Engineer: The target is an MPN domain-containing protein from Enterobacterales.

Target sequence: MSCNSLAGHVASREQRIIQMALCLLEKRVRKNARQFKTSEDTKSWLLLELSSLEREVFMVLYLDNQHRLIEKEVIALGGINSTEVHPREILKASLRHNAAAVILAHNHPSGCAEPSQADRHITDKLKGSLSQLDVRVLDHLVVGGAEVMSFAERGWL

Starting minibinder sequence: SNMTLPEMERRLLEMEAEISRLVLDYVEAKRRGTKSSAELAESKDRIEAVMAAYERLLAEAEAARRQ

This is the structural model for those sequences.
Amino acid sequence: MSCNSLAGHVASREQRIIQMALCLLEKRVRKNARQFKTSEDTKSWLLLELSSLEREVFMVLYLDNQHRLIEKEVIALGGINSTEVHPREILKASLRHNAAAVILAHNHPSGCAEPSQADRHITDKLKGSLSQLDVRVLDHLVVGGAEVMSFAERGWL
Amino acid sequence: SNMTLPEMERRLLEMEAEISRLVLDYVEAKRRGTKSSAELAESKDRIEAVMAAYERLLAEAEAARRQ
């Protein structure tokens, strides 16, 4: 397990424990099959990845037909409105990874996990676009502060 | 030791979940300001203790697999 990717840096105690938790959570996310909704391990992993970022990050998790994580990619920085998140790029990446499904994730630096109207709009747009390739949008997770809001758990997906 | 390899593997998974939970709780408490500096230091000490125990058990399990 390569949990010390900061070779050459003086890592604080805090940085080391956070990095360990990230490595352990990612390992569990990559091994687990998901059948119905985003696993608690996935939510915990994304919370730890995204909650402290100073700007908005839109990320896509590409999943295989057993819903195991193939790869994660950052798609947009600094905003997530429909003009900055381009379905074409997500479609291309889905084909490149041979993905059967995706999970969408982004953070609100404000600390509020409540989705905006723009968040709901881009989710609907991506769901429509990806369905043409038989790629399912399983969830969209919004990270704000210590909270993770799930579109699927709200019944929106 | 007094654990079989399957028991060690089961315990390792439990410790992985425990470490993850403790770190998430630590980050949340720090962000929200709900714990004192002393309480946060105690949390870090506890996390490091579980991490050390995990690494020792992992090494033991790896050694058992080689035999």

Analyst: All structures and effects on binding here are computed estimates, untested by experiment.

Engineer: How does swapping the binder's glutamate 28 to lysine rate: helpful, harmful or neutral?

Analyst: Helpful, by a large predicted margin. On the binder's first helix, Glu28 rests against target Ala146, while lysine reaches target Leu47 as well. Elsewhere, binder Ser20 gains a hydrogen bond to target Arg28, binder Arg31 gains one to the backbone of target Ser51, and binder Val27 meets target Leu48. Lysine's longer hydrocarbon stem or its opposite charge may suit this patch. This design becomes the baseline.

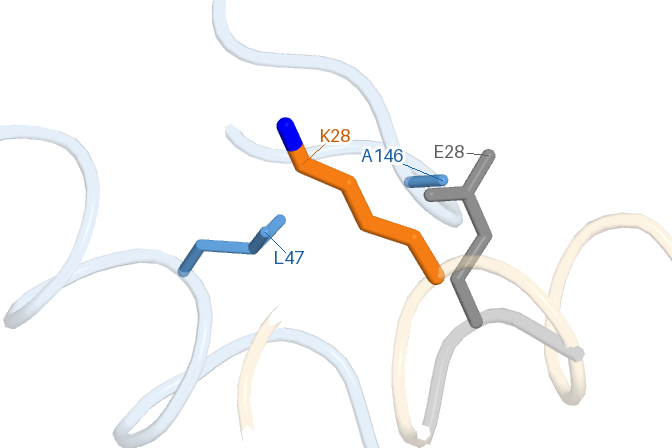
Glutamate 28 to lysine beside target Leu47 and Ala146, with the old side chain gray, the new one orange and target residues blue. Each close-up shows one of several predicted models, with close polar atoms joined by dashes; only those that persist from model to model count as bonds in the text.

Engineer: Would lysine 28 to arginine, with arginine 31 to lysine, likely compromise the binder's hold?

Analyst: Unlikely; the predicted hold stays about the same. Arg28 still lies against target Leu47 and Ala146. Lys31 loses the hydrogen bond to target Ser51 but still touches it, along with Gly145 and Ala146. Both swaps preserve a long, positive side chain, which may explain the tolerance. The baseline stands.

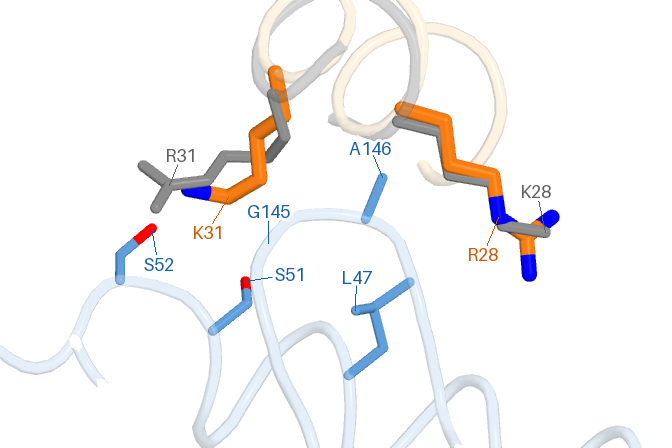
Lysine 28 to arginine and arginine 31 to lysine, with target Leu47, Ser51, Gly145 and Ala146.

Engineer: Is valine 23 to alanine, with arginine 31 to glutamine, expected to increase affinity?

Analyst: Yes, an increase is expected. On the first helix, Val23 sits against target Ile17, Ile18, Ala21 and Leu48, a patch alanine only grazes. Gln31 touches target Ser51 without the backbone hydrogen bond, and binder Ser20 loses its bond to target Arg28. These losses don't explain the gain, and neither swap can be credited alone. Both enter the baseline.

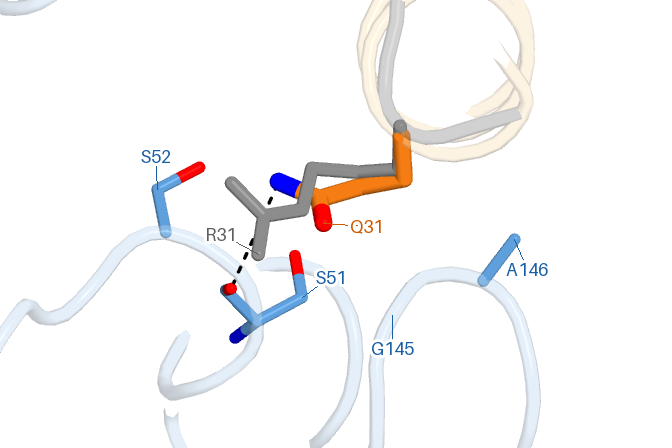
Arginine 31 to glutamine, near target Ser51, Gly145 and Ala146.

Engineer: Does serine 20 to isoleucine, with glutamine 31 to histidine, help, hurt or make no difference?

Analyst: It is predicted to help. Ser20, on the first helix, hardly reaches the target, whereas isoleucine lays a hydrophobic side chain against target Leu24 and Leu25. His31 keeps glutamine's contacts and hydrogen bonds to the backbone and side chain of target Ser51. Either could contribute, although binder Val27 leaves target Leu48. Both swaps join the baseline.

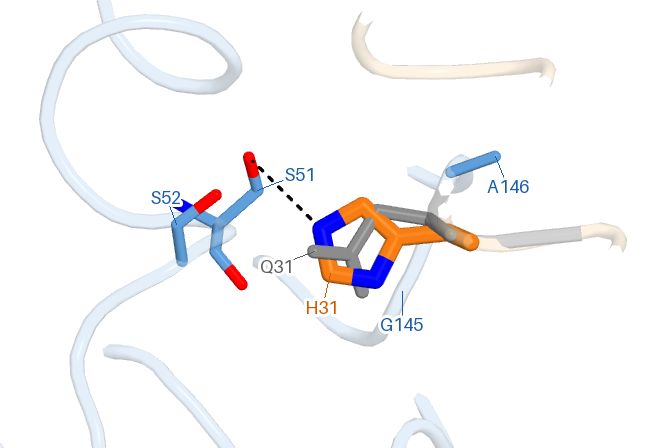
Glutamine 31 to histidine, beside target Ser51, Gly145 and Ala146.

Engineer: Would lysine 30 to asparagine, with arginine 32 to tyrosine, likely weaken the hold?

Analyst: Yes, a weaker hold is predicted. Binder Lys30 and Arg32 form salt bridges with target Glu14 and Glu147, respectively. Asparagine scarcely reaches Glu14, and tyrosine offers Glu147 a hydrogen bond without a charge. Binder His31 also loses its bonds to target Ser51, and binder Lys28 leaves target Leu47. Lost charge pairing is a plausible cause, though the swaps aren't separated. Neither is kept.

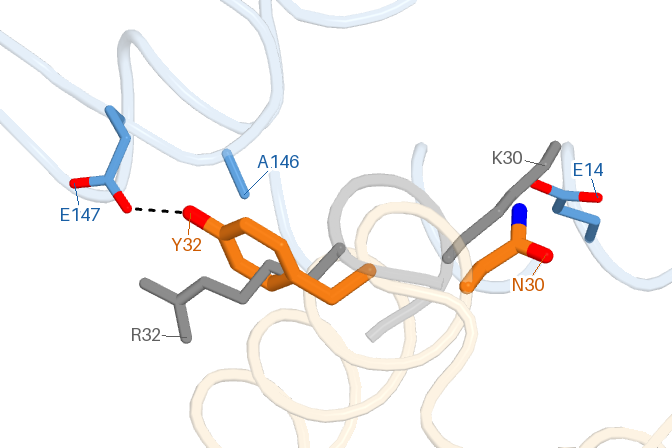
Lysine 30 to asparagine and arginine 32 to tyrosine, with target Glu14, Ala146 and Glu147.

Engineer: Should affinity rise with isoleucine 20 to valine and glutamate 55 to leucine?

Analyst: No; essentially no change is expected. Valine still covers target Leu24 and Leu25 and adds Ala21, so a smaller branched side chain seems adequate. On the second helix, Leu55 settles against target Met20, which glutamate only brushes, without evident benefit. The baseline stays.

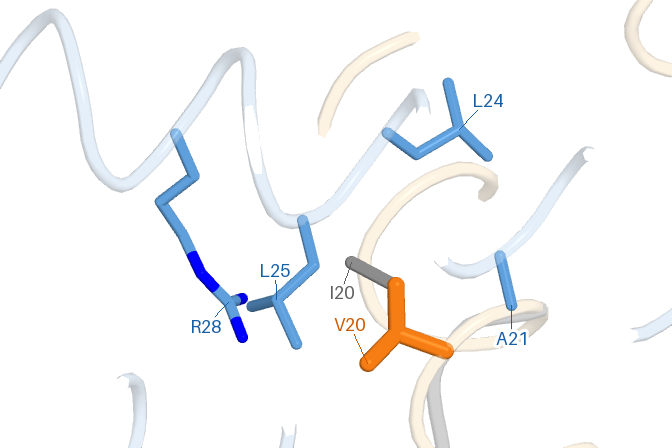
Isoleucine 20 to valine, among target Ala21, Leu24, Leu25 and Arg28.

Engineer: Rate glutamate 16 to alanine: helps, hurts or neutral?

Analyst: Neutral, in the predictions. Alanine keeps this first-helix position against target Leu24 but gives up the salt bridge to target Lys27. That bridge appears dispensable, perhaps because water competes well for the charges. Glu16 remains.

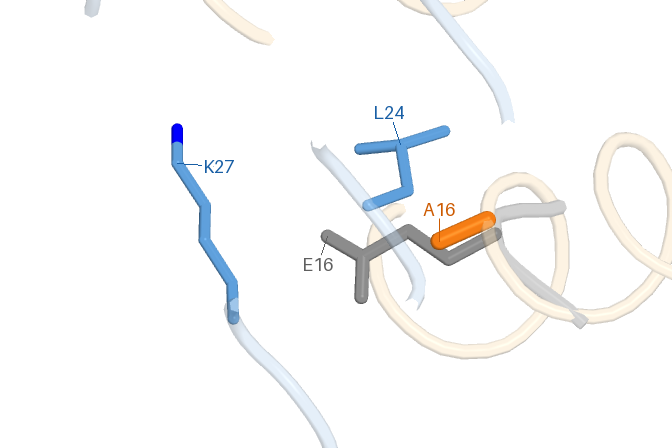
Glutamate 16 to alanine, next to target Leu24 and Lys27.

Engineer: Would isoleucine 19 to methionine, with valine 27 to methionine, loosen the binder's grip?

Analyst: Unlikely; the modeled grip is much the same. Along the first helix, Met19 keeps target Leu24 and adds Met20, while Met27 keeps target Ile18 and adds Glu14. However, binder Glu48 leaves target Ile17 and binder Tyr54 leaves target Leu24, so gains and losses may cancel. Neither swap carries forward.

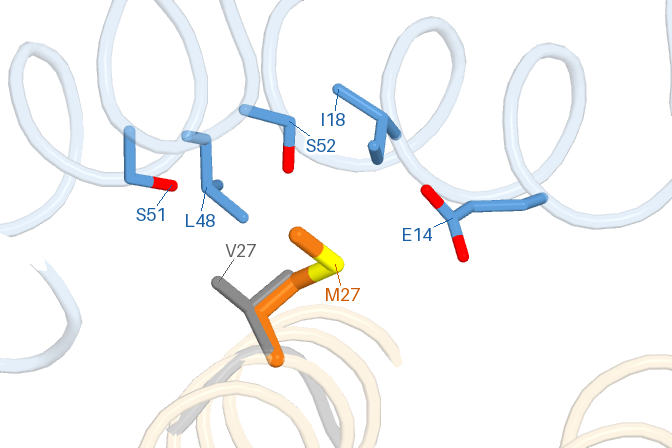
Valine 27 to methionine, with target Glu14, Ile18 and Leu48.

Engineer: Is alanine 23 to phenylalanine, with isoleucine 47 to valine, expected to raise affinity?

Analyst: No; a large decrease is expected. Where alanine makes only glancing contact, Phe23 presses against target Ile17, Ile18, Ala21 and Leu48. Neighbors shift: binder Val27 trades target Ile18 for Leu48, and binder Lys30 no longer lies against target Glu14. On the second helix, Val47 retains isoleucine's contact with target Ile17. The ring may be too bulky for this spot, though the smaller valine could also cost something. The baseline is unchanged.

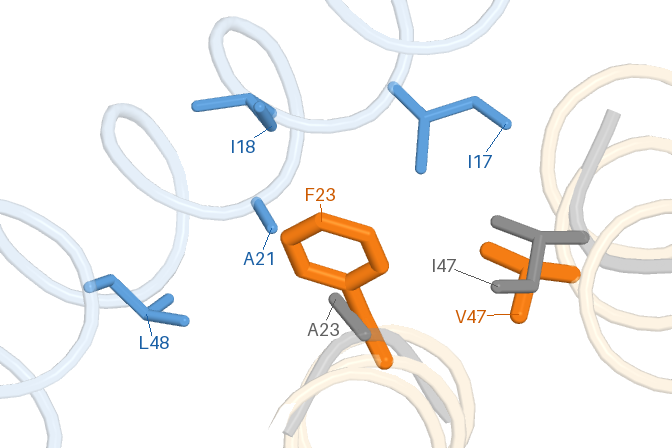
Alanine 23 to phenylalanine and isoleucine 47 to valine, with target Ile17, Ile18, Ala21 and Leu48.

Engineer: Is tyrosine 26 to histidine helpful, harmful or neutral?

Analyst: It is predicted to be neutral. Either ring leans from the first helix onto target Glu14 and hydrogen bonds to it, so histidine seems to do the same job. The baseline keeps Tyr26.

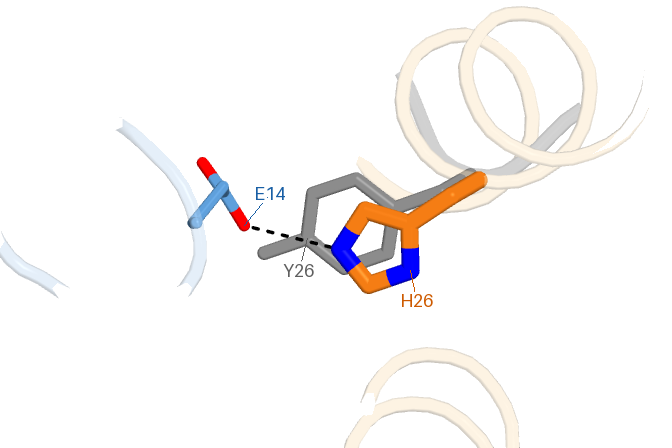
Tyrosine 26 to histidine, beside target Glu14.

Engineer: Would alanine 17 to serine, with lysine 28 to arginine, likely compromise the hold?

Analyst: Unlikely; the computed hold is about level. Binder position 17 only skims target Arg28 with either side chain. At binder position 28, arginine again matches lysine's contacts with target Leu47 and Ala146, suggesting that either long, positive residue serves. Neither swap is adopted.

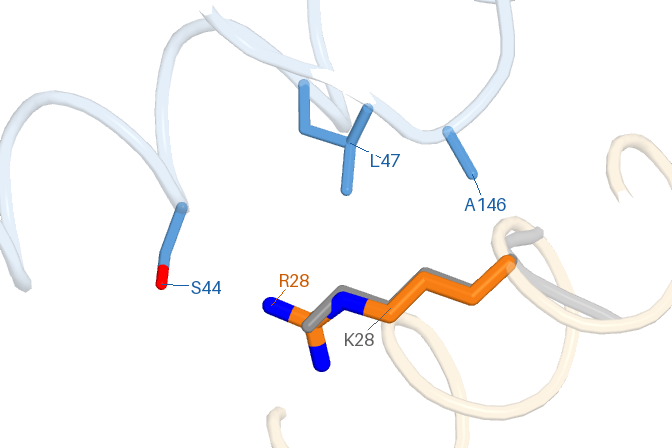
Lysine 28 to arginine, near target Ser44, Leu47 and Ala146.

Engineer: Is higher affinity expected from histidine 31 to leucine, with aspartate 45 to threonine?

Analyst: No; it is expected to stay about the same. Leu31 loses target Ser51 but remains against Gly145 and Ala146. On the second helix, Thr45 replaces a salt bridge to target Arg13 with a hydrogen bond. New contacts may compensate, as binder Ile19, Ile20 and Val27 reach target Met20, Arg28 and Leu48, respectively. The baseline stands.

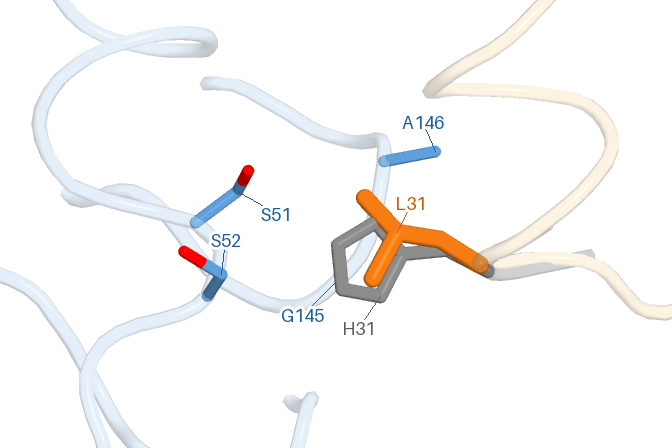
Histidine 31 to leucine, with target Ser51, Gly145 and Ala146.

Engineer: How does glutamate 16 to methionine, with glutamate 48 to tyrosine, rate?

Analyst: Neutral for predicted binding. Met16 stays on target Leu24 without the salt bridge to Lys27. On the second helix, Tyr48 loses the bridge to target Arg13, but still touches Arg13 and Ile17 and extends to Arg16. The broad ring may make up for the lost charge, or the bridges may matter little. Both glutamates stay.

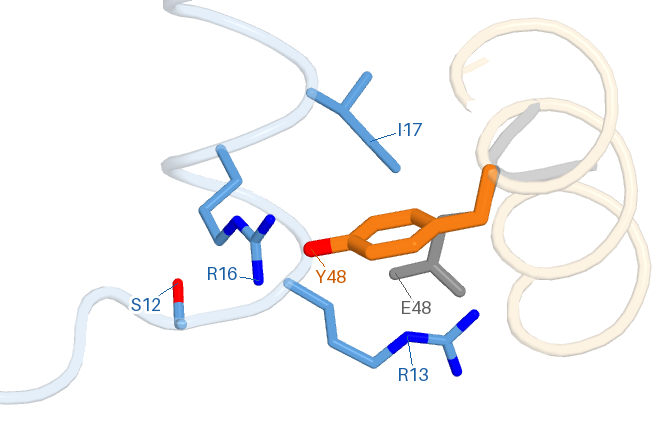
Glutamate 48 to tyrosine, beside target Arg13, Arg16 and Ile17.

Engineer: Would the hold suffer from tyrosine 26 to phenylalanine, with glutamate 55 to arginine?

Analyst: Probably not; it is predicted to stay similar. Phe26 lacks the hydroxyl that bonds to target Glu14 but keeps its ring against that residue, suggesting the bond is optional. Binder position 55 only brushes target Met20 with either charge. The baseline carries on.

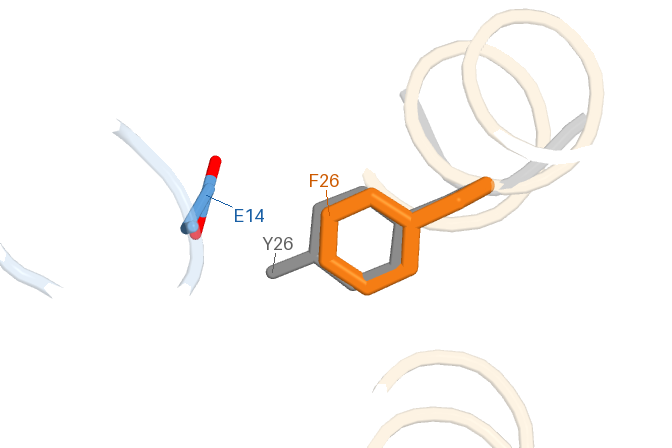
Tyrosine 26 to phenylalanine, next to target Glu14.

Engineer: Should histidine 31 to glutamine, with isoleucine 47 to tyrosine, increase affinity?

Analyst: No; a large drop is predicted. Gln31 loses histidine's hydrogen bonds and contact with target Ser51. Tyr47 stays against target Ile17 and bonds to its backbone, but binder Glu48 and Met51 lose touch with that residue, and binder Tyr54 leaves target Leu24. Since the Leu31 design tolerates losing target Ser51, crowding by tyrosine seems the likelier cause, though it isn't isolated. Neither swap is kept.

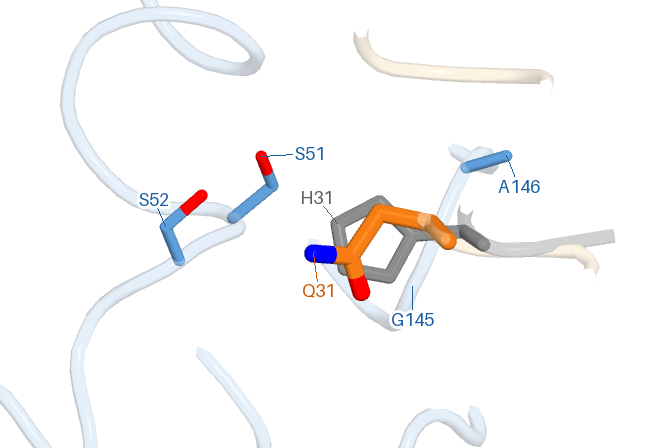
Histidine 31 to glutamine, near target Ser51, Gly145 and Ala146.

Engineer: Does alanine 41 to aspartate help, hurt or leave things level?

Analyst: Predicted binding stays level. Either side chain at this second-helix position hardly reaches target Arg13. The added negative charge forms no salt bridge, perhaps because it sits too far away. Ala41 remains.

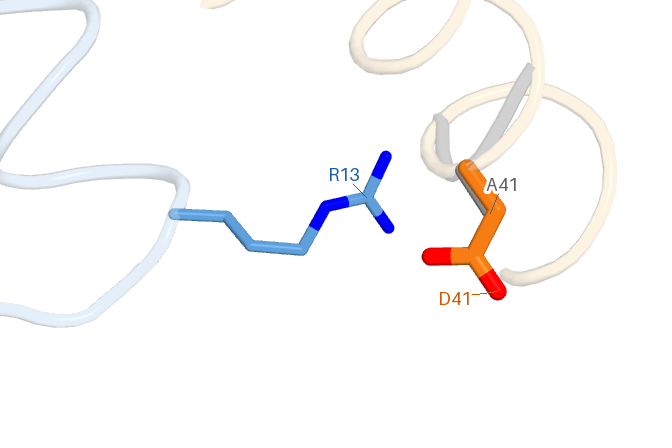
Alanine 41 to aspartate, with target Arg13.

Engineer: Would lysine 44 to glutamine likely weaken the binder's hold?

Analyst: Unlikely; the modeled hold is about the same. On the second helix, Lys44 lies against target Ile17 and Arg13, placing like charges close together. Glutamine keeps those contacts and hydrogen bonds to Arg13. The chemistry looks more comfortable, but the result suggests the repulsion costs little. The baseline retains lysine.

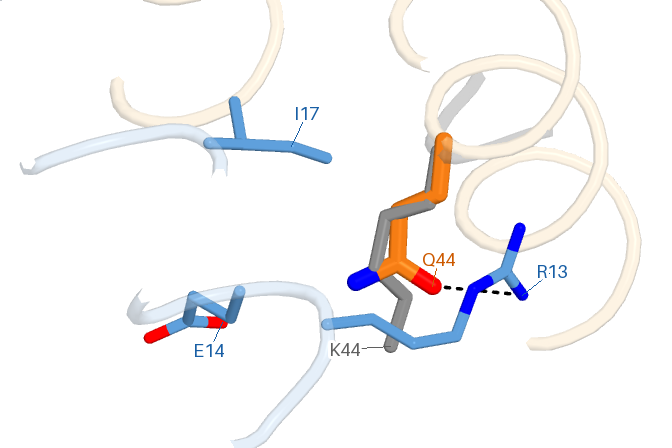
Lysine 44 to glutamine, among target Arg13, Glu14 and Ile17.

Engineer: Is isoleucine 19 to methionine, on its own, expected to increase affinity?

Analyst: No; no real change is expected. Methionine keeps isoleucine's contact with target Leu24 and reaches target Met20, while binder Tyr54 loses target Leu24. Hydrophobic contact seems merely to be redistributed, and Ile19 stays.

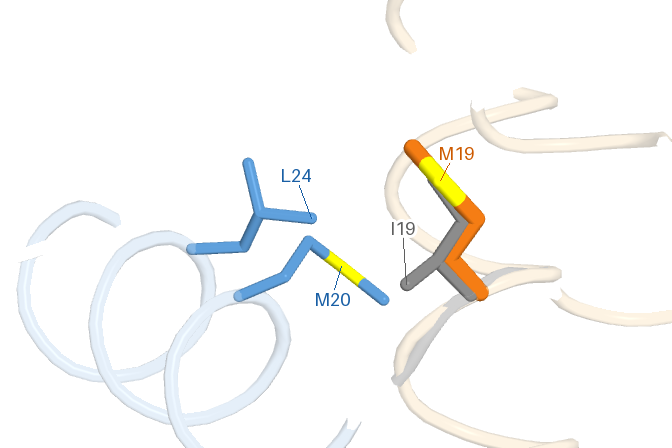
Isoleucine 19 to methionine, beside target Met20 and Leu24.

Engineer: Which design ranks best overall?

Analyst: The one that differs from the start by serine 20 to isoleucine, valine 23 to alanine, glutamate 28 to lysine and arginine 31 to histidine. Its predicted binding is far better than the start's, and its interface is modeled with confidence.

Its sequence: SNMTLPEMERRLLEMEAEIIRLALDYVKAKHRGTKSSAELAESKDRIEAVMAAYERLLAEAEAARRQ

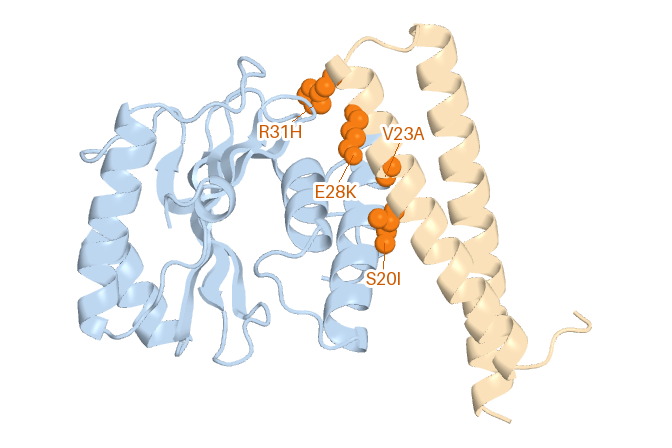
The whole final complex, with the target pale blue, the binder pale orange and side chains that differ from the start as orange spheres.

Engineer: What does this target want from a binder?

Analyst: The predictions most clearly favor a long, positive side chain over glutamate at binder position 28, against target Leu47 and Ala146. They also favor a design with a hydrophobic face: binder positions 19, 20 and 27 cover target Leu24, Leu25 and Ile18, while binder Ile47, Met51 and Tyr54 cover target Ile17, Met20 and Leu24. Small alanine at binder position 23, isoleucine at 20 and histidine at 31 each belong to a favored pair of swaps, so their separate shares are unknown.

Around that face, the predictions favor keeping binder Lys30 and Arg32 opposite target Glu14 and Glu147. They tolerate different rings at binder position 26, several side chains at 31, and the swaps tried at 16, 17, 41, 44, 45, 48 and 55. They argue against removing the positive charges at 30 and 32 together, and most strongly against the designs with a large aromatic ring at 23 or 47, near target Ile17, though each ring comes with a second swap.